Tuning a helical minibinder against YybR

The site addressed here on YybR, an uncharacterized HTH-type transcriptional regulator from Bacillus subtilis, poses a mixed chemical problem. Positively charged arginines lie among aromatic, aliphatic and polar side chains, so a binder has to cover the greasy patches while compensating charged groups for the water they lose. The starting design is a 66-residue minibinder that meets this surface with two helices.

Target sequence: MSEKKNIYPNKEGCPVEFTLDVIGGKWKGILFYHMIDGKKRFNEFRRICPSITQRMLTLQLRELEADGIVHREVYHQVPPKVEYSLTEFGRTLEPIVLQMKEWGESNRDVLESYRSNGLVKDQQK

Starting binder sequence: PSIAELSREMDRLEQEIEYYMAIRKAIPDENSPEYKRVDDKLDELHFQFTMVDQQYEKAKAEAAAQ

Structure prediction before any mutation:
Amino acid sequence: MSEKKNIYPNKEGCPVEFTLDVIGGKWKGILFYHMIDGKKRFNEFRRICPSITQRMLTLQLRELEADGIVHREVYHQVPPKVEYSLTEFGRTLEPIVLQMKEWGESNRDVLESYRSNGLVKDQQK
Amino acid sequence: PSIAELSREMDRLEQEIEYYMAIRKAIPDENSPEYKRVDDKLDELHFQFTMVDQQYEKAKAEAAAQ
């Protein structure tokens, strides 16, 4: 496995890489997007993303919280309720996530066409 | 508790959450008392899961620091 050469002279690496470390992967952008219009409970995330496991959901939300993007509020009632919302800092990512949504909406058919046209898609997955 | 014991507890909670999610999916009226009861149970299980997850992550971090 080849090492990837860092072409940026500082130790922080590529700025796009830093952004992807925060919001990248399959789930974080989806979870973020669905918090734009307000706070959510885990049940709402499980309805939106039925294939996500509880472990993965909890991991993703914890990492977003640790990065200061998401606020986790625990209401100590019976039963306890946990709510997740975007922080002020987290909302600075909103334009990026909305652009991801826009690209997805505009290009879904084109991408599905490429993916449908060959067996290479099955091997590349 | 050990990292392995905490992982097994999270697996148990995941199975219980999946069980109640399947029950909830079968209840068509989201405003019914039955739906609300299952939804409350799921909130309780999620909270328990987050507590065990915090213990698990702490135990992993402590082991890695050694």

Every structure here is a model, and every verdict on binding is a prediction computed from it, not a measurement. Each round applies mutations to the template, meaning the best binder so far.

Should p.Asp11Glu + p.Ile17Tyr + p.Glu44Phe + p.Thr50Asp be made in round 1, recognition of the target is predicted to deteriorate. The binder's Tyr17 reaches target Phe42 and Arg46, its Phe44 rests on target Pro79 and Pro80, and its Asp50 pairs with target Arg62 and Arg72. However, position 11 in helix 1 gives up its salt bridge to target Arg55, and binder Ser7 loses its hydrogen bond there. These losses may outweigh the gains, though no mutation is isolated. The template stays.

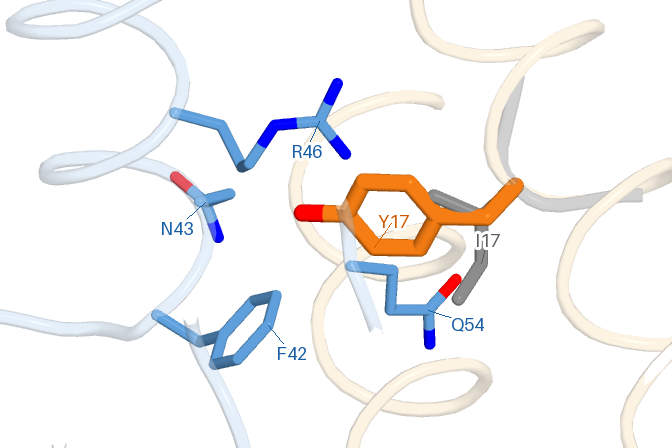
The p.Ile17Tyr mutation, with the old side chain gray, the new one orange, and target Phe42, Asn43, Arg46 and Gln54 blue. Throughout, dashed lines are the polar contacts of just the one model drawn; some don't hold up in repeat predictions, and the text doesn't count them.

For round 2, consider p.Ser7Asp. Relative to the template, predicted affinity is neither raised nor lowered. Serine in helix 1 hydrogen-bonds to target Arg55, whereas aspartate makes a salt bridge and a backbone hydrogen bond. The cost of desolvating a charge may cancel the added attraction. The mutation is not adopted in this round.

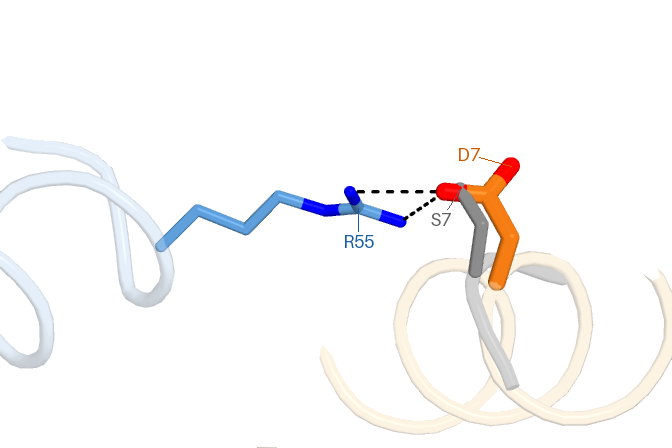
The p.Ser7Asp mutation beside target Arg55.

Following p.Ser7Tyr + p.Asp53Gln in round 3, the binder is expected to bind far less tightly. In the template, Ser7 hydrogen-bonds to target Arg55, while Asp53 in helix 2 touches target Thr58 and pairs with Arg62. The mutant cannot be placed reliably, so its contacts are unknown. Added bulk and lost charge are both plausible causes, and the pair is dropped.

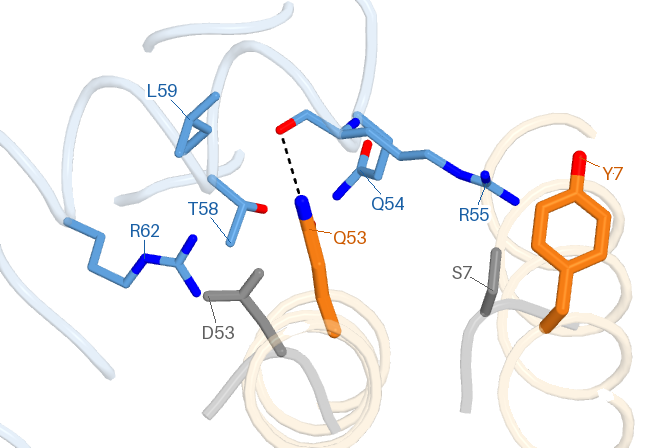
The p.Ser7Tyr + p.Asp53Gln mutations with target Gln54, Arg55, Thr58, Leu59 and Arg62.

Round 4 puts p.Leu42Ile + p.Phe49Tyr in helix 2: a poorer binder than the template is predicted. Binder residue 42 shifts from target Phe42 to Asn43, while Tyr49 keeps the old ring's target neighbors, Gln54, Arg55 and Thr58. Losing a hydrophobic contact, or bringing a hydroxyl into the interface, could be responsible. Neither mutation is kept.

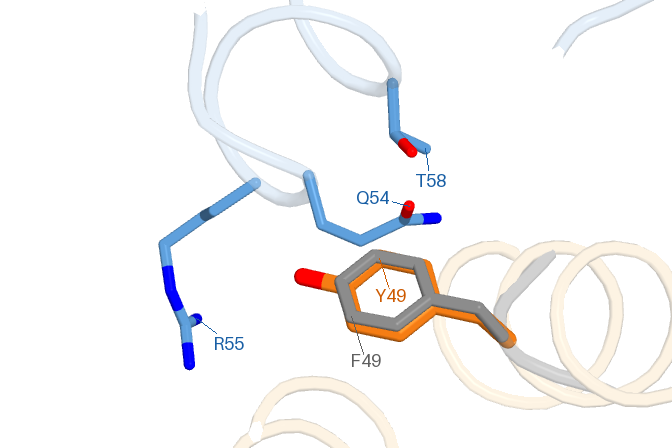
The p.Phe49Tyr mutation with target Gln54, Arg55 and Thr58.

In round 5, the binder is altered by p.Thr50Trp. Its modelled grip is thereby loosened. Threonine in helix 2 hydrogen-bonds to target Arg72, whereas the indole spreads over target Phe42, Thr58, Leu61, Arg62, Arg72 and Tyr84. Meanwhile binder Ser7 and Glu14 lose hydrogen bonds, although Glu14 gains a salt bridge. Fitting the large ring into this sequence may disturb helix 1. The template stands.

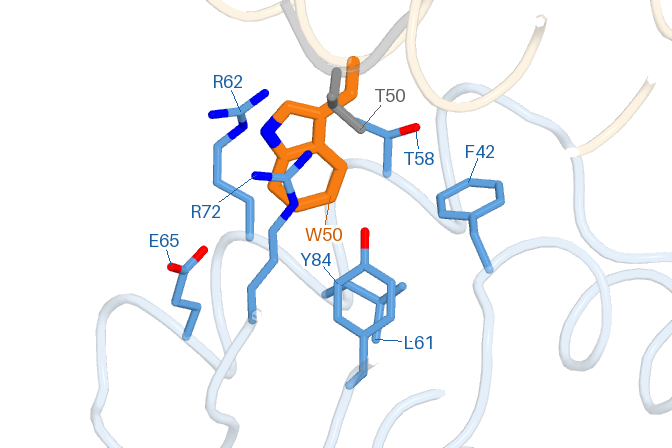
The p.Thr50Trp mutation among target Phe42, Thr58, Leu61, Arg62, Glu65, Arg72 and Tyr84.

Once p.Glu14Gln + p.Phe49Arg is introduced in round 6, the design becomes a far weaker binder by prediction. The template's Glu14 hydrogen-bonds to the backbone of target Gln54 and Arg55, and its Phe49 lies against those same residues. No trustworthy arrangement emerges for the mutant, which is discarded. Removing an acid and adding a cation near target Arg55 plausibly creates repulsion.

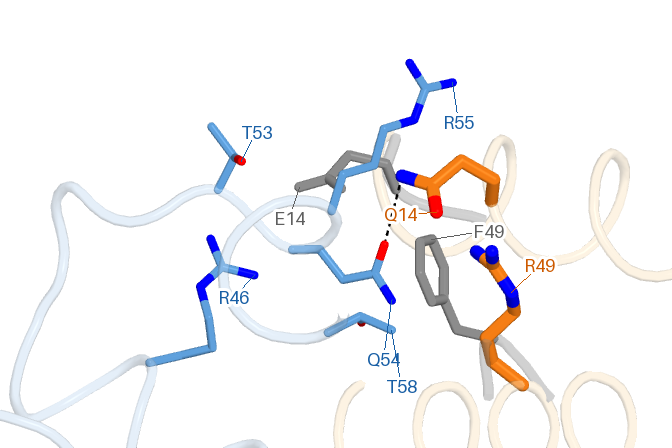
The p.Glu14Gln + p.Phe49Arg mutations with target Arg46, Thr53, Gln54, Arg55 and Thr58.

Should p.Ser7Asp + p.Asp40Asn + p.Thr50Trp + p.Met51Glu be made in round 7, recognition is predicted to improve. Binder Asp7 pairs with target Arg55, and Trp50 covers target Thr58, Leu61, Arg62, Arg72 and Tyr84, adding a backbone hydrogen bond with Arg62. Binder Asn40 eases away from target Pro79, and the new Glu51 just grazes target Arg72. Alone, Asp7 is neutral and Trp50 harmful, so context matters. Perhaps Asp7 steadies helix 1 while the indole settles, but the other two mutations may contribute. All four enter the template.

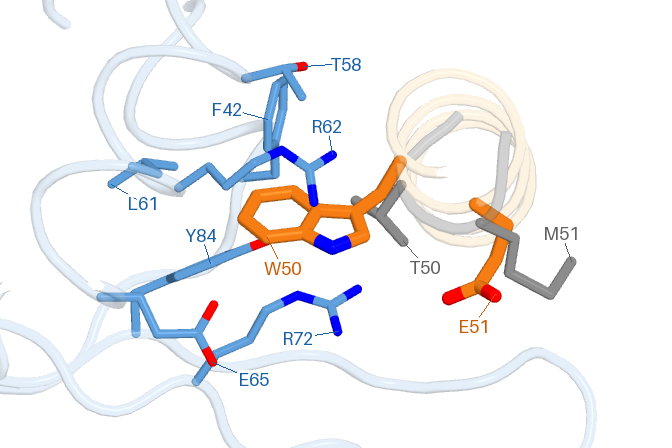
The p.Thr50Trp + p.Met51Glu mutations among target Phe42, Thr58, Leu61, Arg62, Arg72 and Tyr84.

For round 8, consider p.Tyr56Ala. Predicted affinity is raised slightly. The helix 2 tyrosine only brushes target Arg55, and alanine makes no lasting contact, so the contacts do not explain the small gain. Ala56 is carried forward.

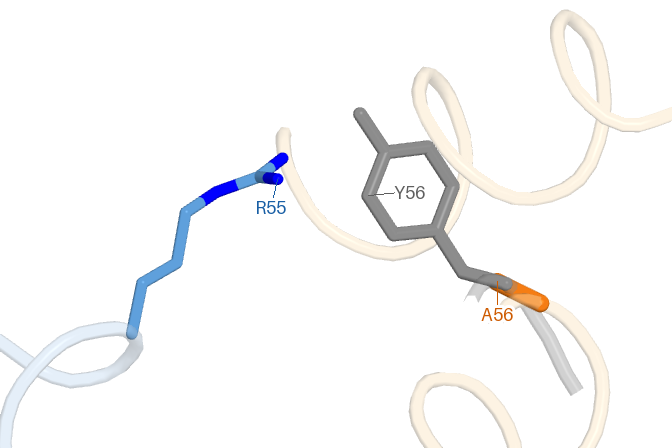
The p.Tyr56Ala mutation near target Arg55.

Following p.His46Ile in round 9, the binder is expected to bind about as tightly as the template. Both side chains reach from helix 2 to target Phe42 and Asn43, but isoleucine replaces the hydrogen bond to target Gln54 with simple packing. The exchange appears even, and histidine stays.

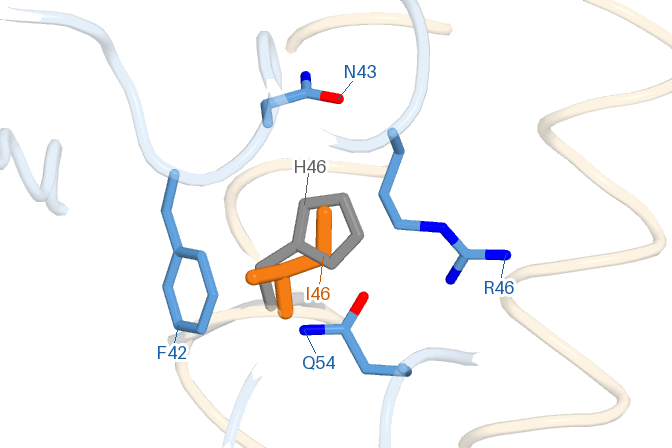
The p.His46Ile mutation with target Phe42, Asn43, Arg46 and Gln54.

Round 10 puts p.Asp7Glu + p.Asp39Trp + p.His46Val + p.Gln54Asp in the binder: it is predicted to be on par with the template. Binder Glu7 still pairs with target Arg55, and Val46 retains only the contact with target Phe42. Binder Trp39 trades salt bridges to target Arg41 and Arg47 for packing on target Asn43 and Glu44, while the binder's Asp54 gains a bridge to target Arg62. Gains and losses may cancel, and nothing is kept.

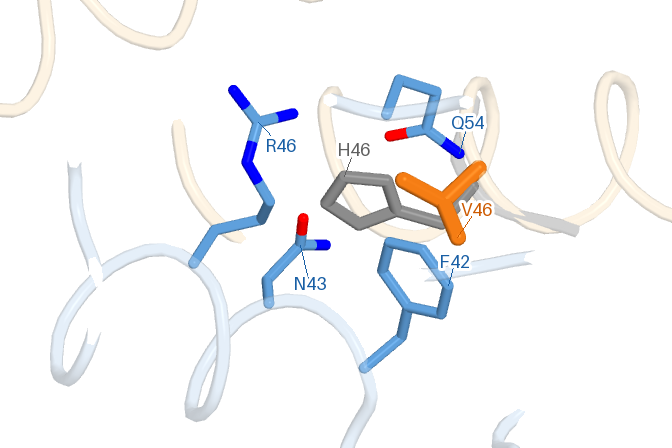
The p.His46Val mutation with target Phe42, Asn43, Arg46 and Gln54.

In round 11, the binder is altered by p.Asp43Gln. Its modelled grip stays about as it was. This helix 2 residue exchanges a salt bridge to target Arg41 for a hydrogen bond, and loses its bond to target Asn43. A neutral polar partner for that arginine seems sufficient. The template retains aspartate.

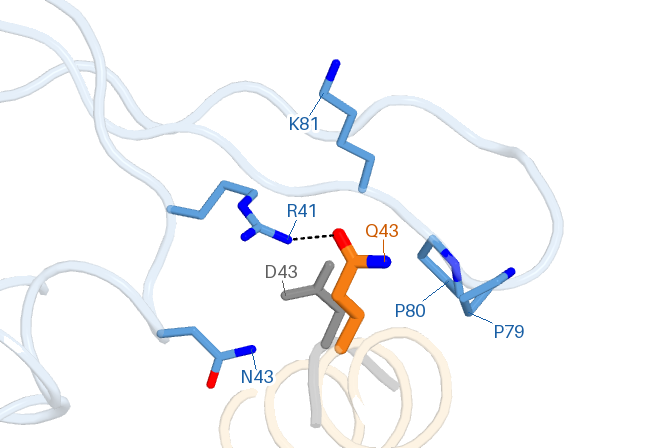
The p.Asp43Gln mutation with target Arg41, Asn43, Pro79, Pro80 and Lys81.

Once p.Glu9Arg + p.His46Ser is introduced in round 12, the design is predicted to become a tighter binder. Position 9 in helix 1 has no stable target contact before or after. Binder Ser46 preserves contact with target Phe42 and the hydrogen bond to target Gln54, and binder Trp50 now also reaches Phe42. The smaller side chain may let the two rings meet, although an indirect effect of Arg9 cannot be excluded. Both mutations join the template.

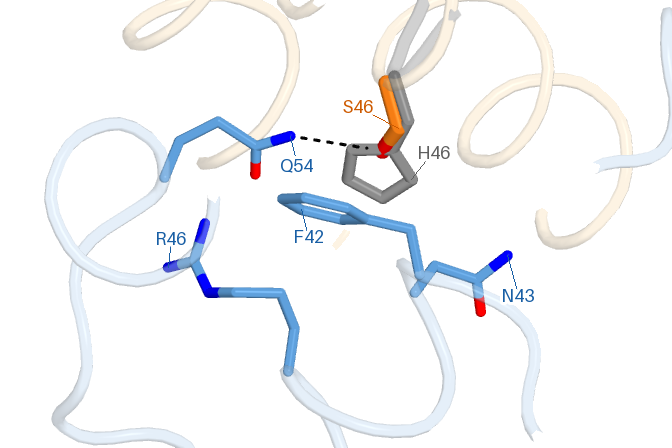
The p.His46Ser mutation with target Phe42, Asn43, Arg46 and Gln54.

Should p.Met21Glu + p.Asp39Glu be made in round 13, recognition is expected to continue essentially unaltered. Binder Glu21 turns packing on target Arg46 into a salt bridge, but binder Glu18 loses its own bridge there, suggesting that the acids compete. The longer Glu39 reaches target Arg47 as well as Arg41. With no net benefit, the template stays.

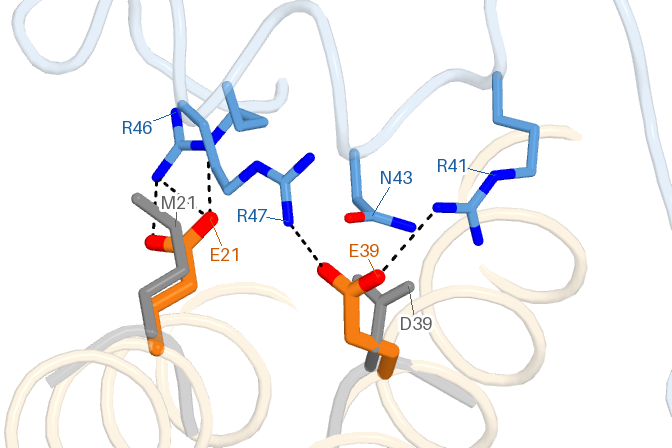
The p.Met21Glu + p.Asp39Glu mutations with target Arg41, Asn43, Arg46 and Arg47.

Round 14 puts p.Glu14Thr + p.Ile17His + p.Arg24Asn + p.Trp50Glu in the binder: a far poorer binder is predicted. Thr14 loses the hydrogen bond to the backbone of target Gln54, and Asn24 the one to target Asn43, though His17 gains one to target Arg46. Glu50 bonds to target Arg72 and Tyr84 but surrenders the indole's broad coverage. The changes at binder positions 14 and 50 are likely suspects, though neither is tested alone here. The set is rejected.

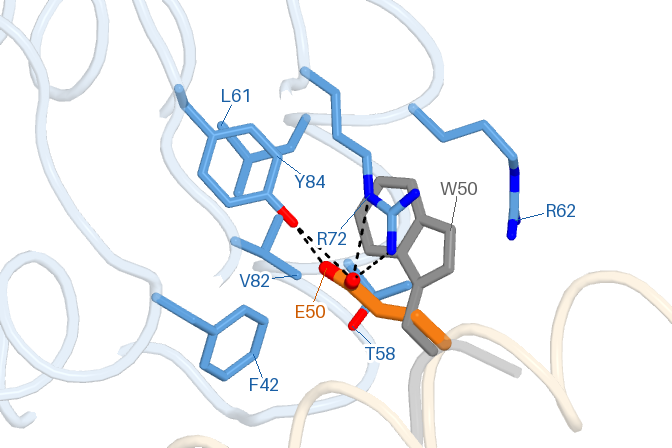
The p.Trp50Glu mutation among target Phe42, Thr58, Leu61, Arg62, Arg72, Val82 and Tyr84.

In round 15, the binder is altered by p.Arg24Tyr + p.Phe47Trp. Its computed grip is essentially unchanged. Tyr24 in helix 1 removes a like-charge encounter with target Arg47, and Trp47 in helix 2 adds target Val74 to its contacts with Pro80 and Val82. Binder Lys25, however, now approaches target Arg46, so the repulsion may simply move. Neither mutation is retained.

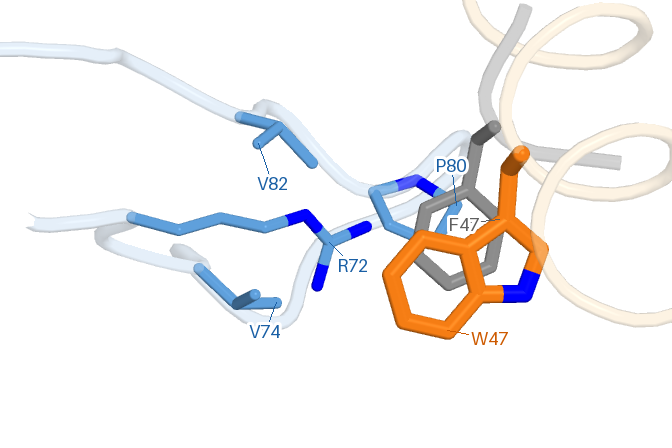
The p.Phe47Trp mutation with target Arg72, Val74, Pro80 and Val82.

Once p.Asp7Ala + p.Gln15Asn + p.Glu18Gln + p.Trp50Leu is introduced in round 16, the design is predicted to become a weaker binder. Binder positions 7 and 18 lose their salt bridges to target Arg55 and Arg46, while position 15 stays out of contact. Leu50 touches target Phe42, Thr58 and Val82 but no longer Leu61, Arg62, Arg72 or Tyr84. Lost charge pairing and reduced coverage could both matter. The template stands.

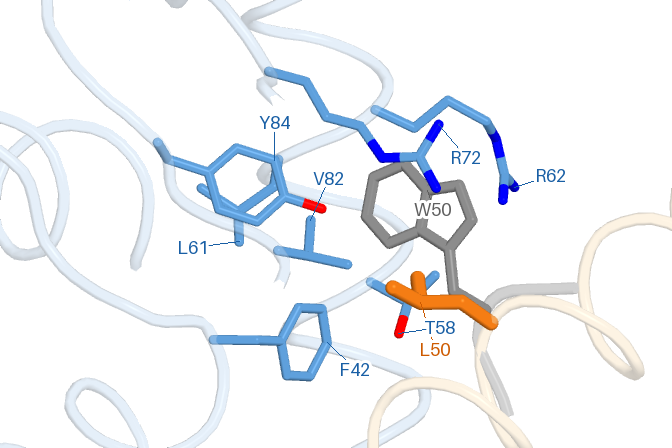
The p.Trp50Leu mutation among target Phe42, Thr58, Leu61, Arg62, Arg72, Val82 and Tyr84.

For round 17, consider p.Lys25Ala. Predicted affinity is neither raised nor lowered. Neither side chain at this helix 1 position holds a contact with the target, which probably explains the indifference. Lysine stays.

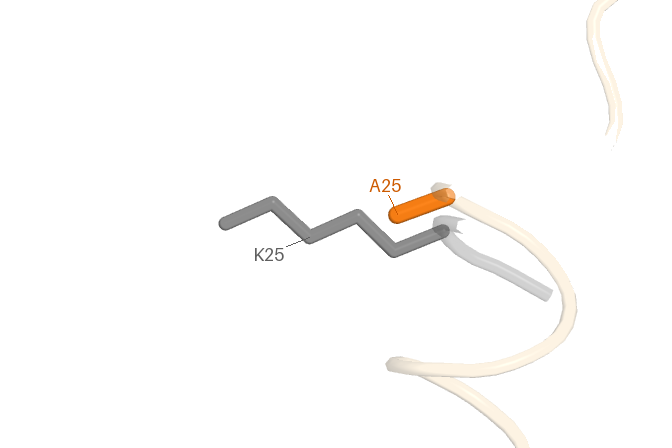
The p.Lys25Ala mutation, with no target residue near enough to draw.

Following p.Met21Glu + p.Arg24Phe + p.Glu44Met + p.Asp53Asn in round 18, the binder is expected to bind about as tightly as the template. Binder Glu21 only skims target Arg46, and Asn53 loses the salt bridge to target Arg62. In possible compensation, Phe24 lies against target Arg47 without charge repulsion, and Met44 extends from target Pro79 to Pro80. None is adopted.

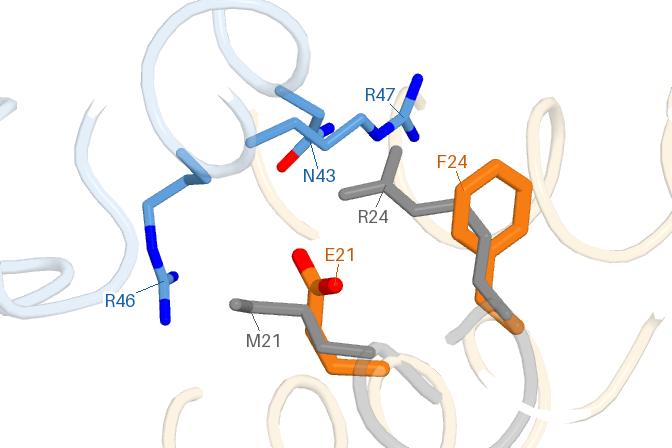
The p.Met21Glu + p.Arg24Phe mutations with target Asn43, Arg46 and Arg47.

The best design overall is the template from round 12, carrying p.Ser7Asp + p.Glu9Arg + p.Asp40Asn + p.His46Ser + p.Thr50Trp + p.Met51Glu + p.Tyr56Ala. It is predicted to bind far better than the starting design, and its interface is modelled with confidence.

Final binder sequence: PSIAELDRRMDRLEQEIEYYMAIRKAIPDENSPEYKRVDNKLDELSFQFWEVDQQAEKAKAEAAAQ

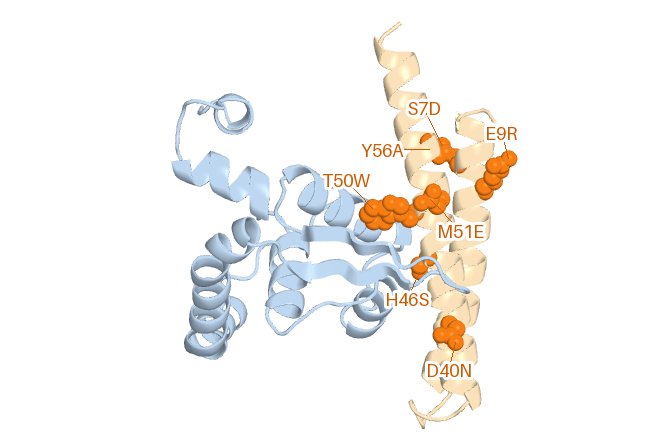
The whole final complex, with the target pale blue, the binder pale orange, and side chains that differ from the start as orange spheres.

The predictions favor a binder that surrounds an aromatic center with acids. On helix 1, Asp7 and Asp11 pair with target Arg55, Glu18 pairs with target Arg46, and Glu14 holds the backbone of target Gln54, while Met10, Ile17 and Met21 supply packing. On helix 2, Asp39 and Asp43 meet target Arg41, and Asp53 meets target Arg62. These helix 2 charges appear negotiable: glutamine serves at 43, and the other two can be lost alongside other changes.

At the center, the models favor aromatic binder residues: Phe47 against target Pro80 and Val82, Phe49 against target Gln54 and Arg55, and Trp50 across the patch around target Phe42, Leu61 and Tyr84. That tryptophan is favored only in company, here Asp7, Asn40 and Glu51. Binder position 46 accepts several side chains that touch target Phe42, with serine, introduced together with Arg9, faring best. Alanine is slightly preferred to tyrosine at 56.

The predictions disfavor combinations that remove binder Glu14, replace Phe49, break the helix 1 salt bridges to target Arg55, or swap an established Trp50 for leucine or glutamate. They also give little reason to add salt bridges for their own sake, since a new contact here often arrives as an old one is lost.